# Editing a nanobody against a DUF1488 protein

The target was a DUF1488 domain-containing protein from Gammaproteobacteria.

Target sequence: MNQSIIFPDIQDWDEENQSITFPAQQSGALIECVMSIEELSRLAGKEIKEGDQALVIFSELRFDIEELAEELIEEEEYDSSNRIQIKVL

Starting nanobody, numbered sequentially rather than by an antibody scheme: EVQLVESGGGLVQAGGSLRLSCAASGFTVSKNLMGWYRQAPGKQRVVVASILKRGTTVYPDSVKGRFTISRDNAKNTVYLQMNSLKPEDTAVYYCAKARIAKGGAAHWGQGTQVTVSS

The two are predicted to dock like this:
């Protein structure tokens, strides 16, 4: 079926899990995507230590991250909590 | 039909350099996540370089700063420049149309042997 995926321009820093969460939308359903600071550092090629820094770098790499998320959503790689965990390698 | 043909492997002394090539057909490399992987004897195949559709490159720490993935979209070819080679880099190297979702690759080449002597 048509699998178009939309990413609202929204993201949040999750201090407890050291990750950025952001939504995707497919066929009206909201999907939670999670990108750890560790994976973000790997994509950026540099060490990231703080949430404010992570959010800036996430914004710079957003299109790359969305492309990764799209593949994972298309292949239905949801975790046990029905979220998409972004990975770069 | 998707095909990936690796070339450029061989025997090289430690500290040396080698450039691998991967000629792709049946798909467009610039529209896909591409990667180089290696498999040492008795070990699992692991990623050593990825290039995303937009050209961003990603490397594990073990090769970062020594290996460079690149592509020539006009030739539909992916490259791996390997510098400062170590005996630990000895492995069969594979080019792949990578697949992050399944923890591996959608399609593999036949591989090319790289042997680094001390």

All structures and outcomes described here were computed rather than measured, so they are plausible but untested predictions.

## G103S

The first mutant changed Gly103, a residue in the binder's CDR3 loop that only grazed target Lys87. Predicted binding was essentially unchanged, and the starting design remained the baseline. Ser103 made no lasting contact with the target, which suggested that a small side chain was tolerated here but had little to offer.

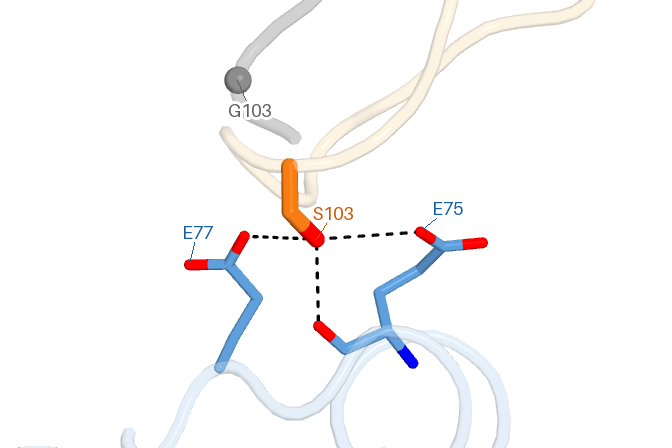
G103S near target Glu75 and Glu77, with the old binder laid onto the new pose, the old side chain in gray, the new one in orange and target residues in blue. Only one of the repeated predictions is pictured each time, with dashes for its possible hydrogen bonds; the text counts only contacts that most of the models share.

## A101S

The binder's Ala101, also in CDR3, lay against target Glu71, Leu72, Glu75 and Glu77, with a backbone hydrogen bond to Glu71. With serine in its place, the mutant was predicted to bind about as well as the baseline, and the edit was not kept.

Ser101 hydrogen-bonded to target Glu75 and Glu77, but the Leu72 contact disappeared, as did the backbone bonds from binder positions 100 and 101 to Glu71. A hydroxyl is a natural partner for carboxylates, but here the gains and losses probably cancelled.

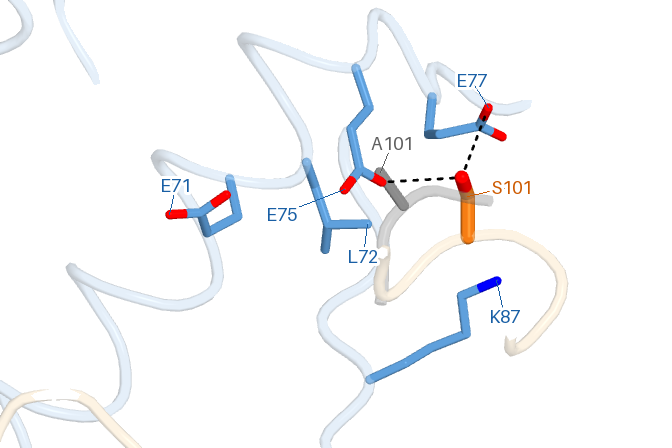
A101S among target Glu71, Leu72, Glu75, Glu77 and Lys87.

## S50D, R54Q, Y59R and I100L

In the binder's CDR2, Ser50 brushed target Val88 and Leu89, Tyr59 brushed Arg42 and Leu89, and Arg54 rested on Phe63, Asp64 and Glu67. In CDR3, Ile100 contacted target Leu68, Glu71, Lys87 and Val88. Editing all four greatly reduced predicted binding, and the baseline stood.

The mutant could not be placed reliably on the target, so no contacts were available to explain the loss or assign it to one edit.

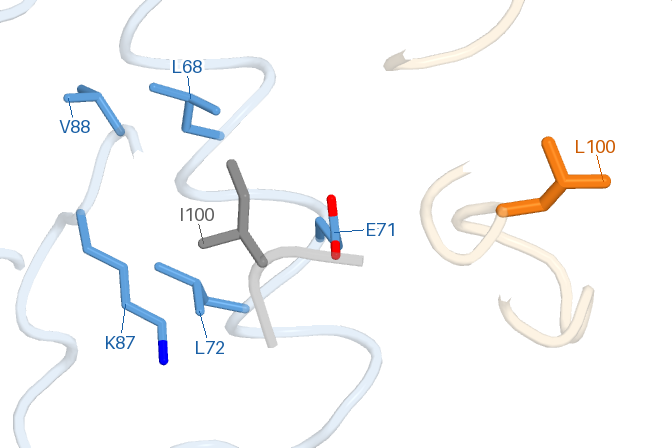
I100L, with the mutant laid onto the earlier pose, beside target Leu68, Glu71, Leu72, Lys87 and Val88.

## L52N

Leu52 of the binder's CDR2 sat against Asp64 and Leu68 on a target helix. The asparagine mutant was predicted to bind far worse and was discarded.

No dependable binding arrangement emerged. Asparagine is close to leucine in size but polar, so the likely cause was the loss of a hydrophobic partner for target Leu68.

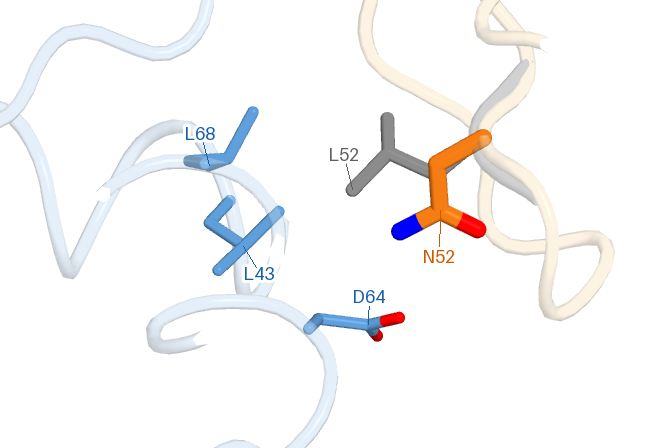
L52N, with the mutant laid onto the earlier pose, beside target Leu43, Asp64 and Leu68.

## L52Y

The same binder leucine, touching target Asp64 and Leu68, was next replaced by tyrosine. Predicted binding improved, and this mutant became the baseline.

Tyr52 kept both contacts, reached target Leu43 and hydrogen-bonded to the backbone of target Leu89. Binder Leu33 and Ser50 also engaged Leu89, while Val58 let go of it. Unlike asparagine, tyrosine probably preserved the nonpolar surface needed here while extending a hydroxyl toward the target's C-terminus.

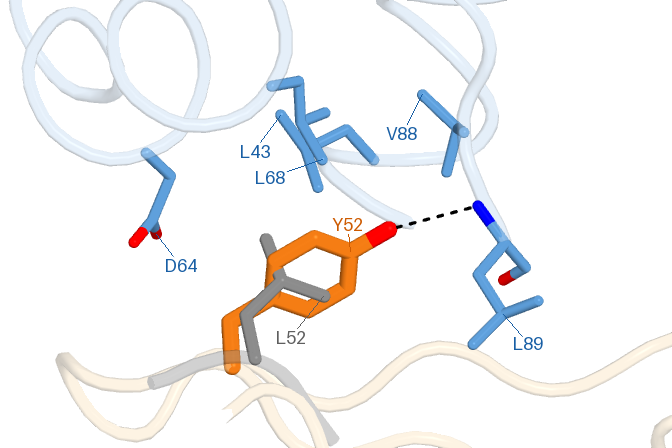
L52Y with target Leu43, Asp64, Leu68, Val88 and Leu89.

## A98R and A101S

Binder Ala98 had only marginal contact with target Leu89. Ala101 lay against target Glu71, Glu75 and Glu77, with a backbone hydrogen bond to Glu71. The double mutant was predicted to bind better, and both edits joined L52Y in the baseline.

Ser101 kept the backbone bond and added a side-chain hydrogen bond to target Glu71, whereas Arg98 remained at the fringe of Leu89. Binder Tyr52 now bonded to the backbone of target Val88, and binder Val58 and Pro60 replaced Leu33 and Ser50 against Leu89. A101S alone had been neutral in the starting design, so the gain may have depended on Arg98, on the Tyr52 background, or on both.

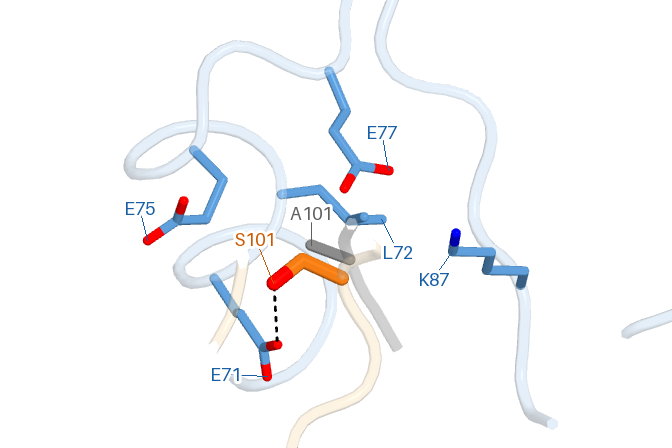
A101S with target Glu71, Leu72, Glu75, Glu77 and Lys87.

## R54P, V58Y, Y59N and G103N

Binder Arg54 touched target Phe63, and Val58 nestled among target Arg42, Leu43, Val88 and Leu89, a patch that Tyr59 only skimmed. Binder Gly103 made a backbone hydrogen bond to target Glu77. Predicted binding fell sharply with these four edits, and none was retained.

The modelled complex was too uncertain to interpret. Proline may have distorted CDR2, or tyrosine may have crowded the valine's site, but neither edit was tested alone.

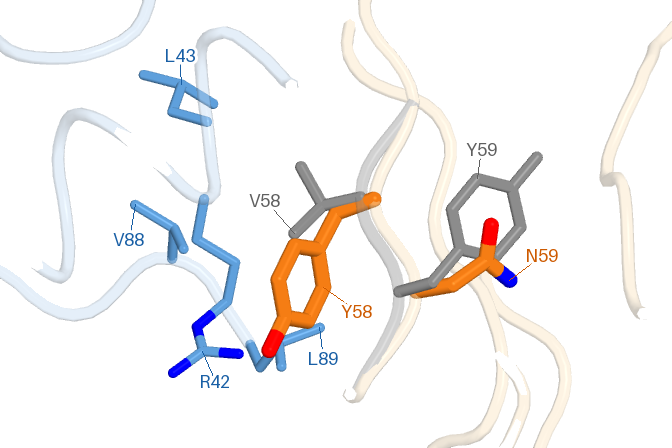
V58Y and Y59N, with the mutant laid onto the earlier pose, near target Arg42, Leu43, Val88 and Leu89.

## R54W, R99Y, I100Y and K102Q

In the baseline, binder Arg54 met target Phe63, and Arg99 formed salt bridges with target Glu71, Glu74 and Glu75. Binder Ile100 fitted among target Leu68, Glu71, Leu72, Lys87, Val88 and Leu89, while Lys102 contacted target Glu77. The mutant was predicted to bind much worse, leaving the baseline in place.

Trp54 spread along the target helix, but Tyr99 lost the salt bridges and Tyr100 no longer reached target residues 87 to 89. Gln102 lay against target Lys87. The wider CDR2 contact apparently could not offset the losses in CDR3.

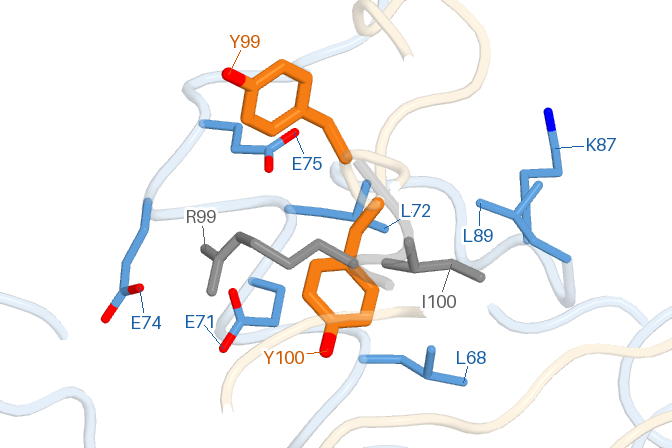
I100Y and R99Y with target Leu68, Glu71, Leu72, Glu74, Glu75, Lys87 and Leu89.

## I100L and G104P

The binder's Ile100 spanned the target's helix and C-terminal segment, while Gly104 only grazed target Glu75. Together these edits strongly reduced predicted binding, and the mutant was set aside.

Leu100 held target Leu68, Glu71 and Leu72 but lost Lys87, Val88 and Leu89. Pro104 had no stable contact, and binder Arg99 lost its salt bridge to target Glu74. Either the altered branching at position 100 or the stiffer proline backbone could have changed how the loop sat in this background.

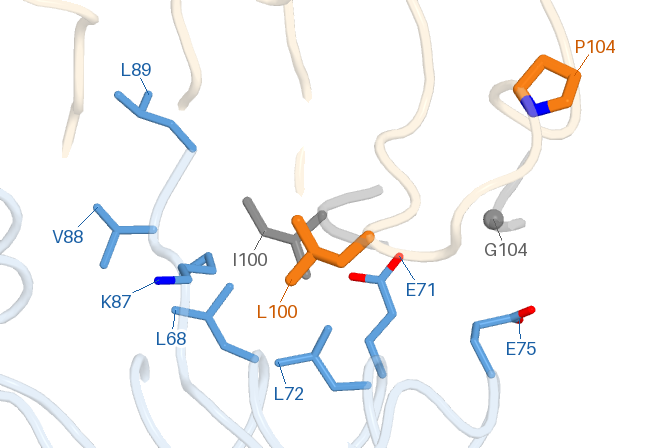
I100L and G104P with target Leu68, Glu71, Leu72, Glu75, Lys87, Val88 and Leu89.

## R99G and G104E

Binder Arg99 paired with target Glu71, Glu74 and Glu75, and Gly104 lay at the edge of Glu75. Predicted binding was far poorer after these edits, so neither was kept.

Gly99 scarcely reached target Glu71, Glu104 found no steady partner, and binder Ile100 slipped from target Lys87 and Val88. Removing a positive charge and adding a negative one plausibly made the loop a poorer match for the acidic helix.

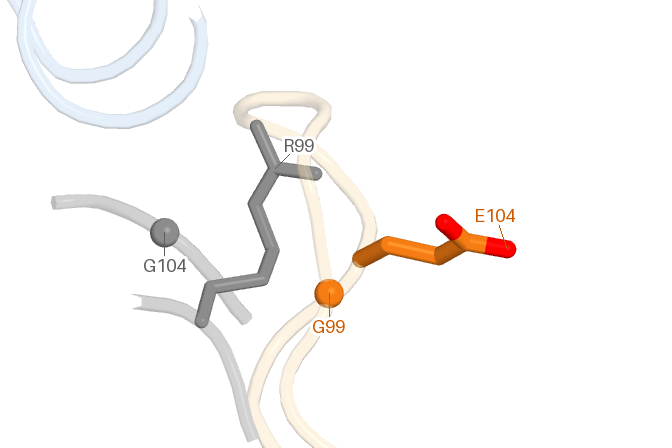
R99G and G104E, with the old binder laid onto the new pose and no target residue close enough to be drawn.

## R54V and R99Y

This mutant replaced two binder arginines: Arg54, beside target Phe63, and Arg99, among the target's glutamates. It was predicted to bind far worse, and the baseline was retained.

Its position on the target could not be established. Losing two positive charges opposite an acidic surface was a possible cause, although the edits could not be separated.

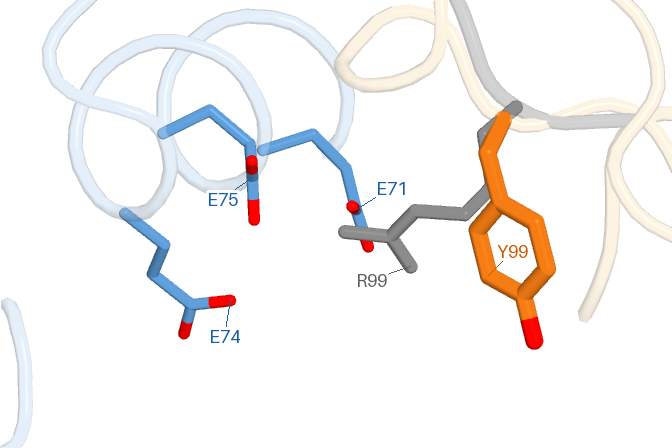
R99Y with target Glu71, Glu74 and Glu75.

## Y52N and K102R

Binder Tyr52 contacted target Leu43, Asp64 and Leu68 and bonded to the Val88 backbone. Binder Lys102 touched target Glu77 and made a backbone hydrogen bond to it. A large reduction in predicted binding followed, and both edits were dropped.

Again there was no trustworthy complex. Because K102R preserved charge and asparagine at position 52 had already been damaging alone, Y52N was the likelier cause.

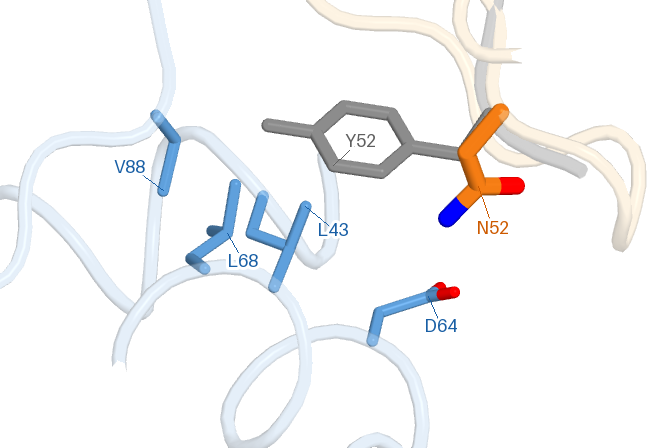
Y52N, with the mutant laid onto the earlier pose, near target Leu43, Asp64, Leu68 and Val88.

## I100V and K102Y

Binder Ile100, lodged between the target's helix and C-terminus, was shortened to valine, and Lys102, next to target Glu77, became tyrosine. Predicted binding was greatly reduced, and the baseline did not change.

Neither new residue held on to the target, and binder Arg99 lost its salt bridges to target Glu71 and Glu74. A smaller hydrophobic anchor, a lost positive charge, or both may have loosened CDR3.

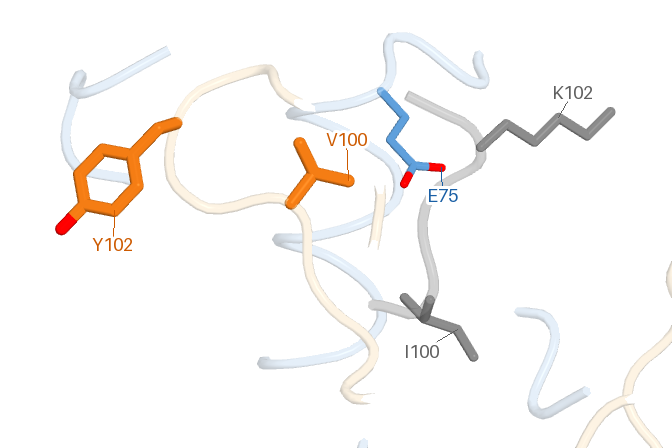
I100V and K102Y near target Glu75, with the old binder laid onto the new pose.

## Y52L, I100L, K102E and G104P

Binder Tyr52, which touched target Leu43, Asp64, Leu68 and Val88, reverted to leucine. The CDR3 edits replaced Ile100 between the target's helix and C-terminus, Lys102 at target Glu77, and Gly104 near target Glu75. This mutant was predicted to bind better, and all four edits entered the baseline.

Leu52 lay against target Asp64, Glu67 and Leu68, and Leu100 against Leu68, Glu71 and Leu72. Target Glu75 gained backbone hydrogen bonds with binder Leu100 and Ser101, as well as a bond to the serine hydroxyl. Glu102 hardly touched target Glu77, and Pro104 had no lasting contact.

I100L and G104P had been strongly unfavorable on the same baseline, so Y52L, K102E or both reversed the result. CDR3 may have settled differently around Glu75, although the contacts did not explain why an added negative charge was accepted.

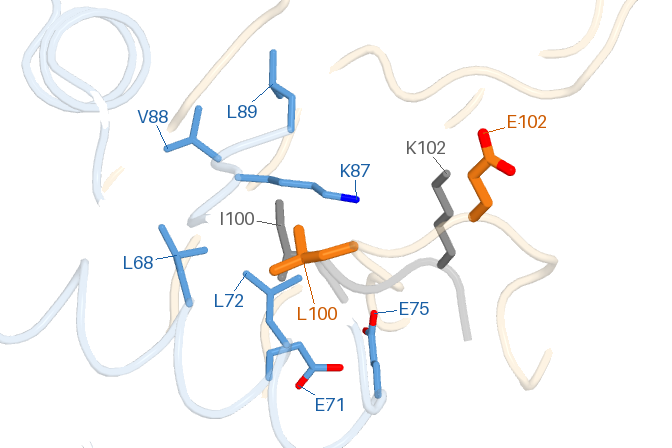
I100L and K102E with target Leu68, Glu71, Leu72, Glu75, Lys87, Val88 and Leu89.

## S50G and R99Y

Binder Ser50 skimmed target Val88 and Leu89, and Arg99 now simply rested against target Glu75. The edits reduced predicted binding and were not carried forward.

Gly50 made no stable contact. Tyr99 moved to target Val88 and bonded to its backbone, while binder Leu100 lost its backbone bond to target Glu75. A weaker hold on Glu75 may have outweighed the new contact.

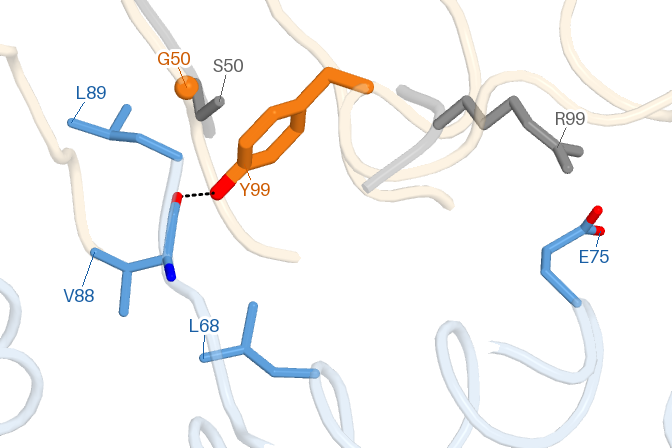
R99Y and S50G with target Leu68, Glu75, Val88 and Leu89.

## L100R

Binder Leu100 sat against target Leu68, Glu71 and Leu72, with a backbone hydrogen bond to Glu75. With arginine there, the design was predicted to bind much worse, so leucine stayed.

Arg100 formed a salt bridge with target Glu71 and hydrogen bonds to the backbones of Lys87 and Leu89, but it left Leu68. Binder Ser101 also lost its contact with target Glu77. The new polar bonds probably failed to repay the cost of stripping water from a charged group and giving up hydrophobic packing.

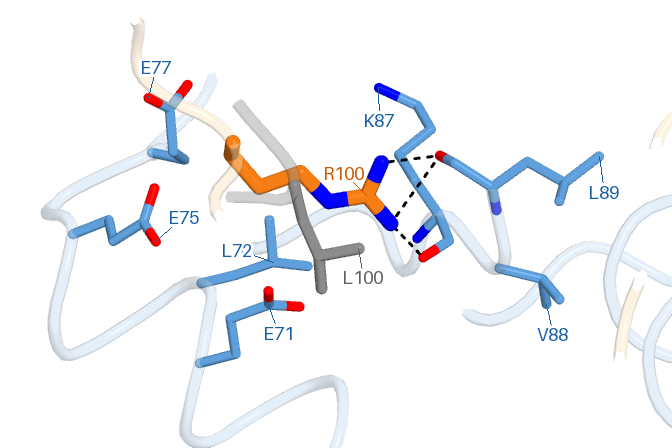
L100R with target Glu71, Leu72, Glu75, Glu77, Lys87, Val88 and Leu89.

## T56Y and S101N

Binder Thr56 hydrogen-bonded to target Asp64, and binder Ser101 to target Glu75. Predicted binding was reduced when both were replaced, and the baseline held.

Tyr56 touched target Leu43, Leu61 and Asp64 and bonded to the Leu43 backbone, while Asn101 kept the backbone bond to target Glu75. Both side-chain bonds to carboxylates were gone, suggesting that small hydroxyl residues fitted better at one or both sites.

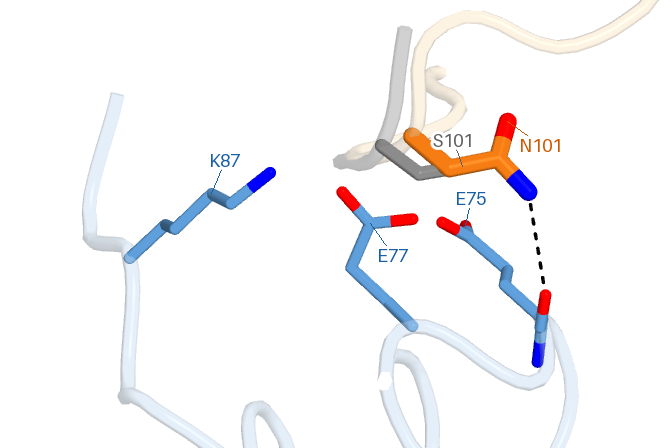
S101N with target Glu75, Glu77 and Lys87.

## The final design and what the target wants

The best design was the mutant made by Y52L, I100L, K102E and G104P. It differed from the start by A98R, I100L, A101S, K102E and G104P, was predicted to bind far better, and had a confidently modelled interface.

Final sequence: EVQLVESGGGLVQAGGSLRLSCAASGFTVSKNLMGWYRQAPGKQRVVVASILKRGTTVYPDSVKGRFTISRDNAKNTVYLQMNSLKPEDTAVYYCAKRRLSEGPAAHWGQGTQVTVSS

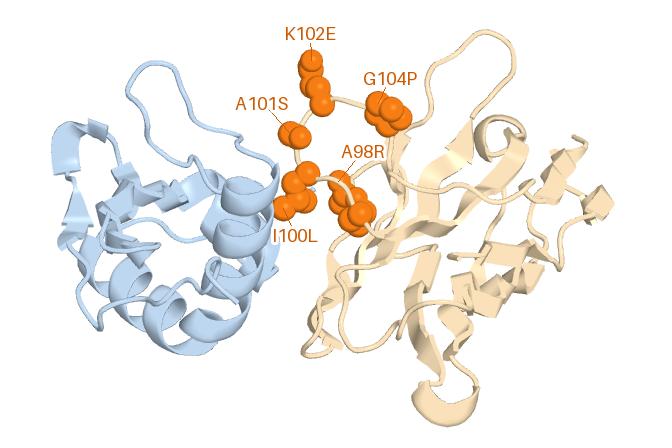
The whole final complex, with the target in pale blue, the binder in pale orange and side chains that differ from the start as orange spheres.

The predictions favored a binder that covered the leucines of the target's acidic helix and hydrogen-bonded to the surrounding carboxylates. Binder positions 52 and 100 supplied the hydrophobic contact with target Leu68. Leucine or tyrosine suited position 52 and isoleucine or leucine suited position 100, with the choice depending on the other loop residues.

Around this core, the binder's small hydroxyl residues Thr56 and Ser101 bonded to target Asp64 and Glu75. Binder Lys53, Arg54 and Arg99 lay against target Glu67, Phe63 and Glu75, respectively, while binder Val47, Val58, Pro60 and Arg98 gathered around target Leu89.

The predictions argued most clearly against asparagine at binder position 52 and arginine at position 100. They also favored keeping Arg54 and Arg99, since every mutant lacking either fared worse, though always alongside other edits. Extra polar bonds or bulkier side chains did not reliably improve predicted binding, and edits were best judged in combination, because a pair that was unfavorable by itself became part of the best design.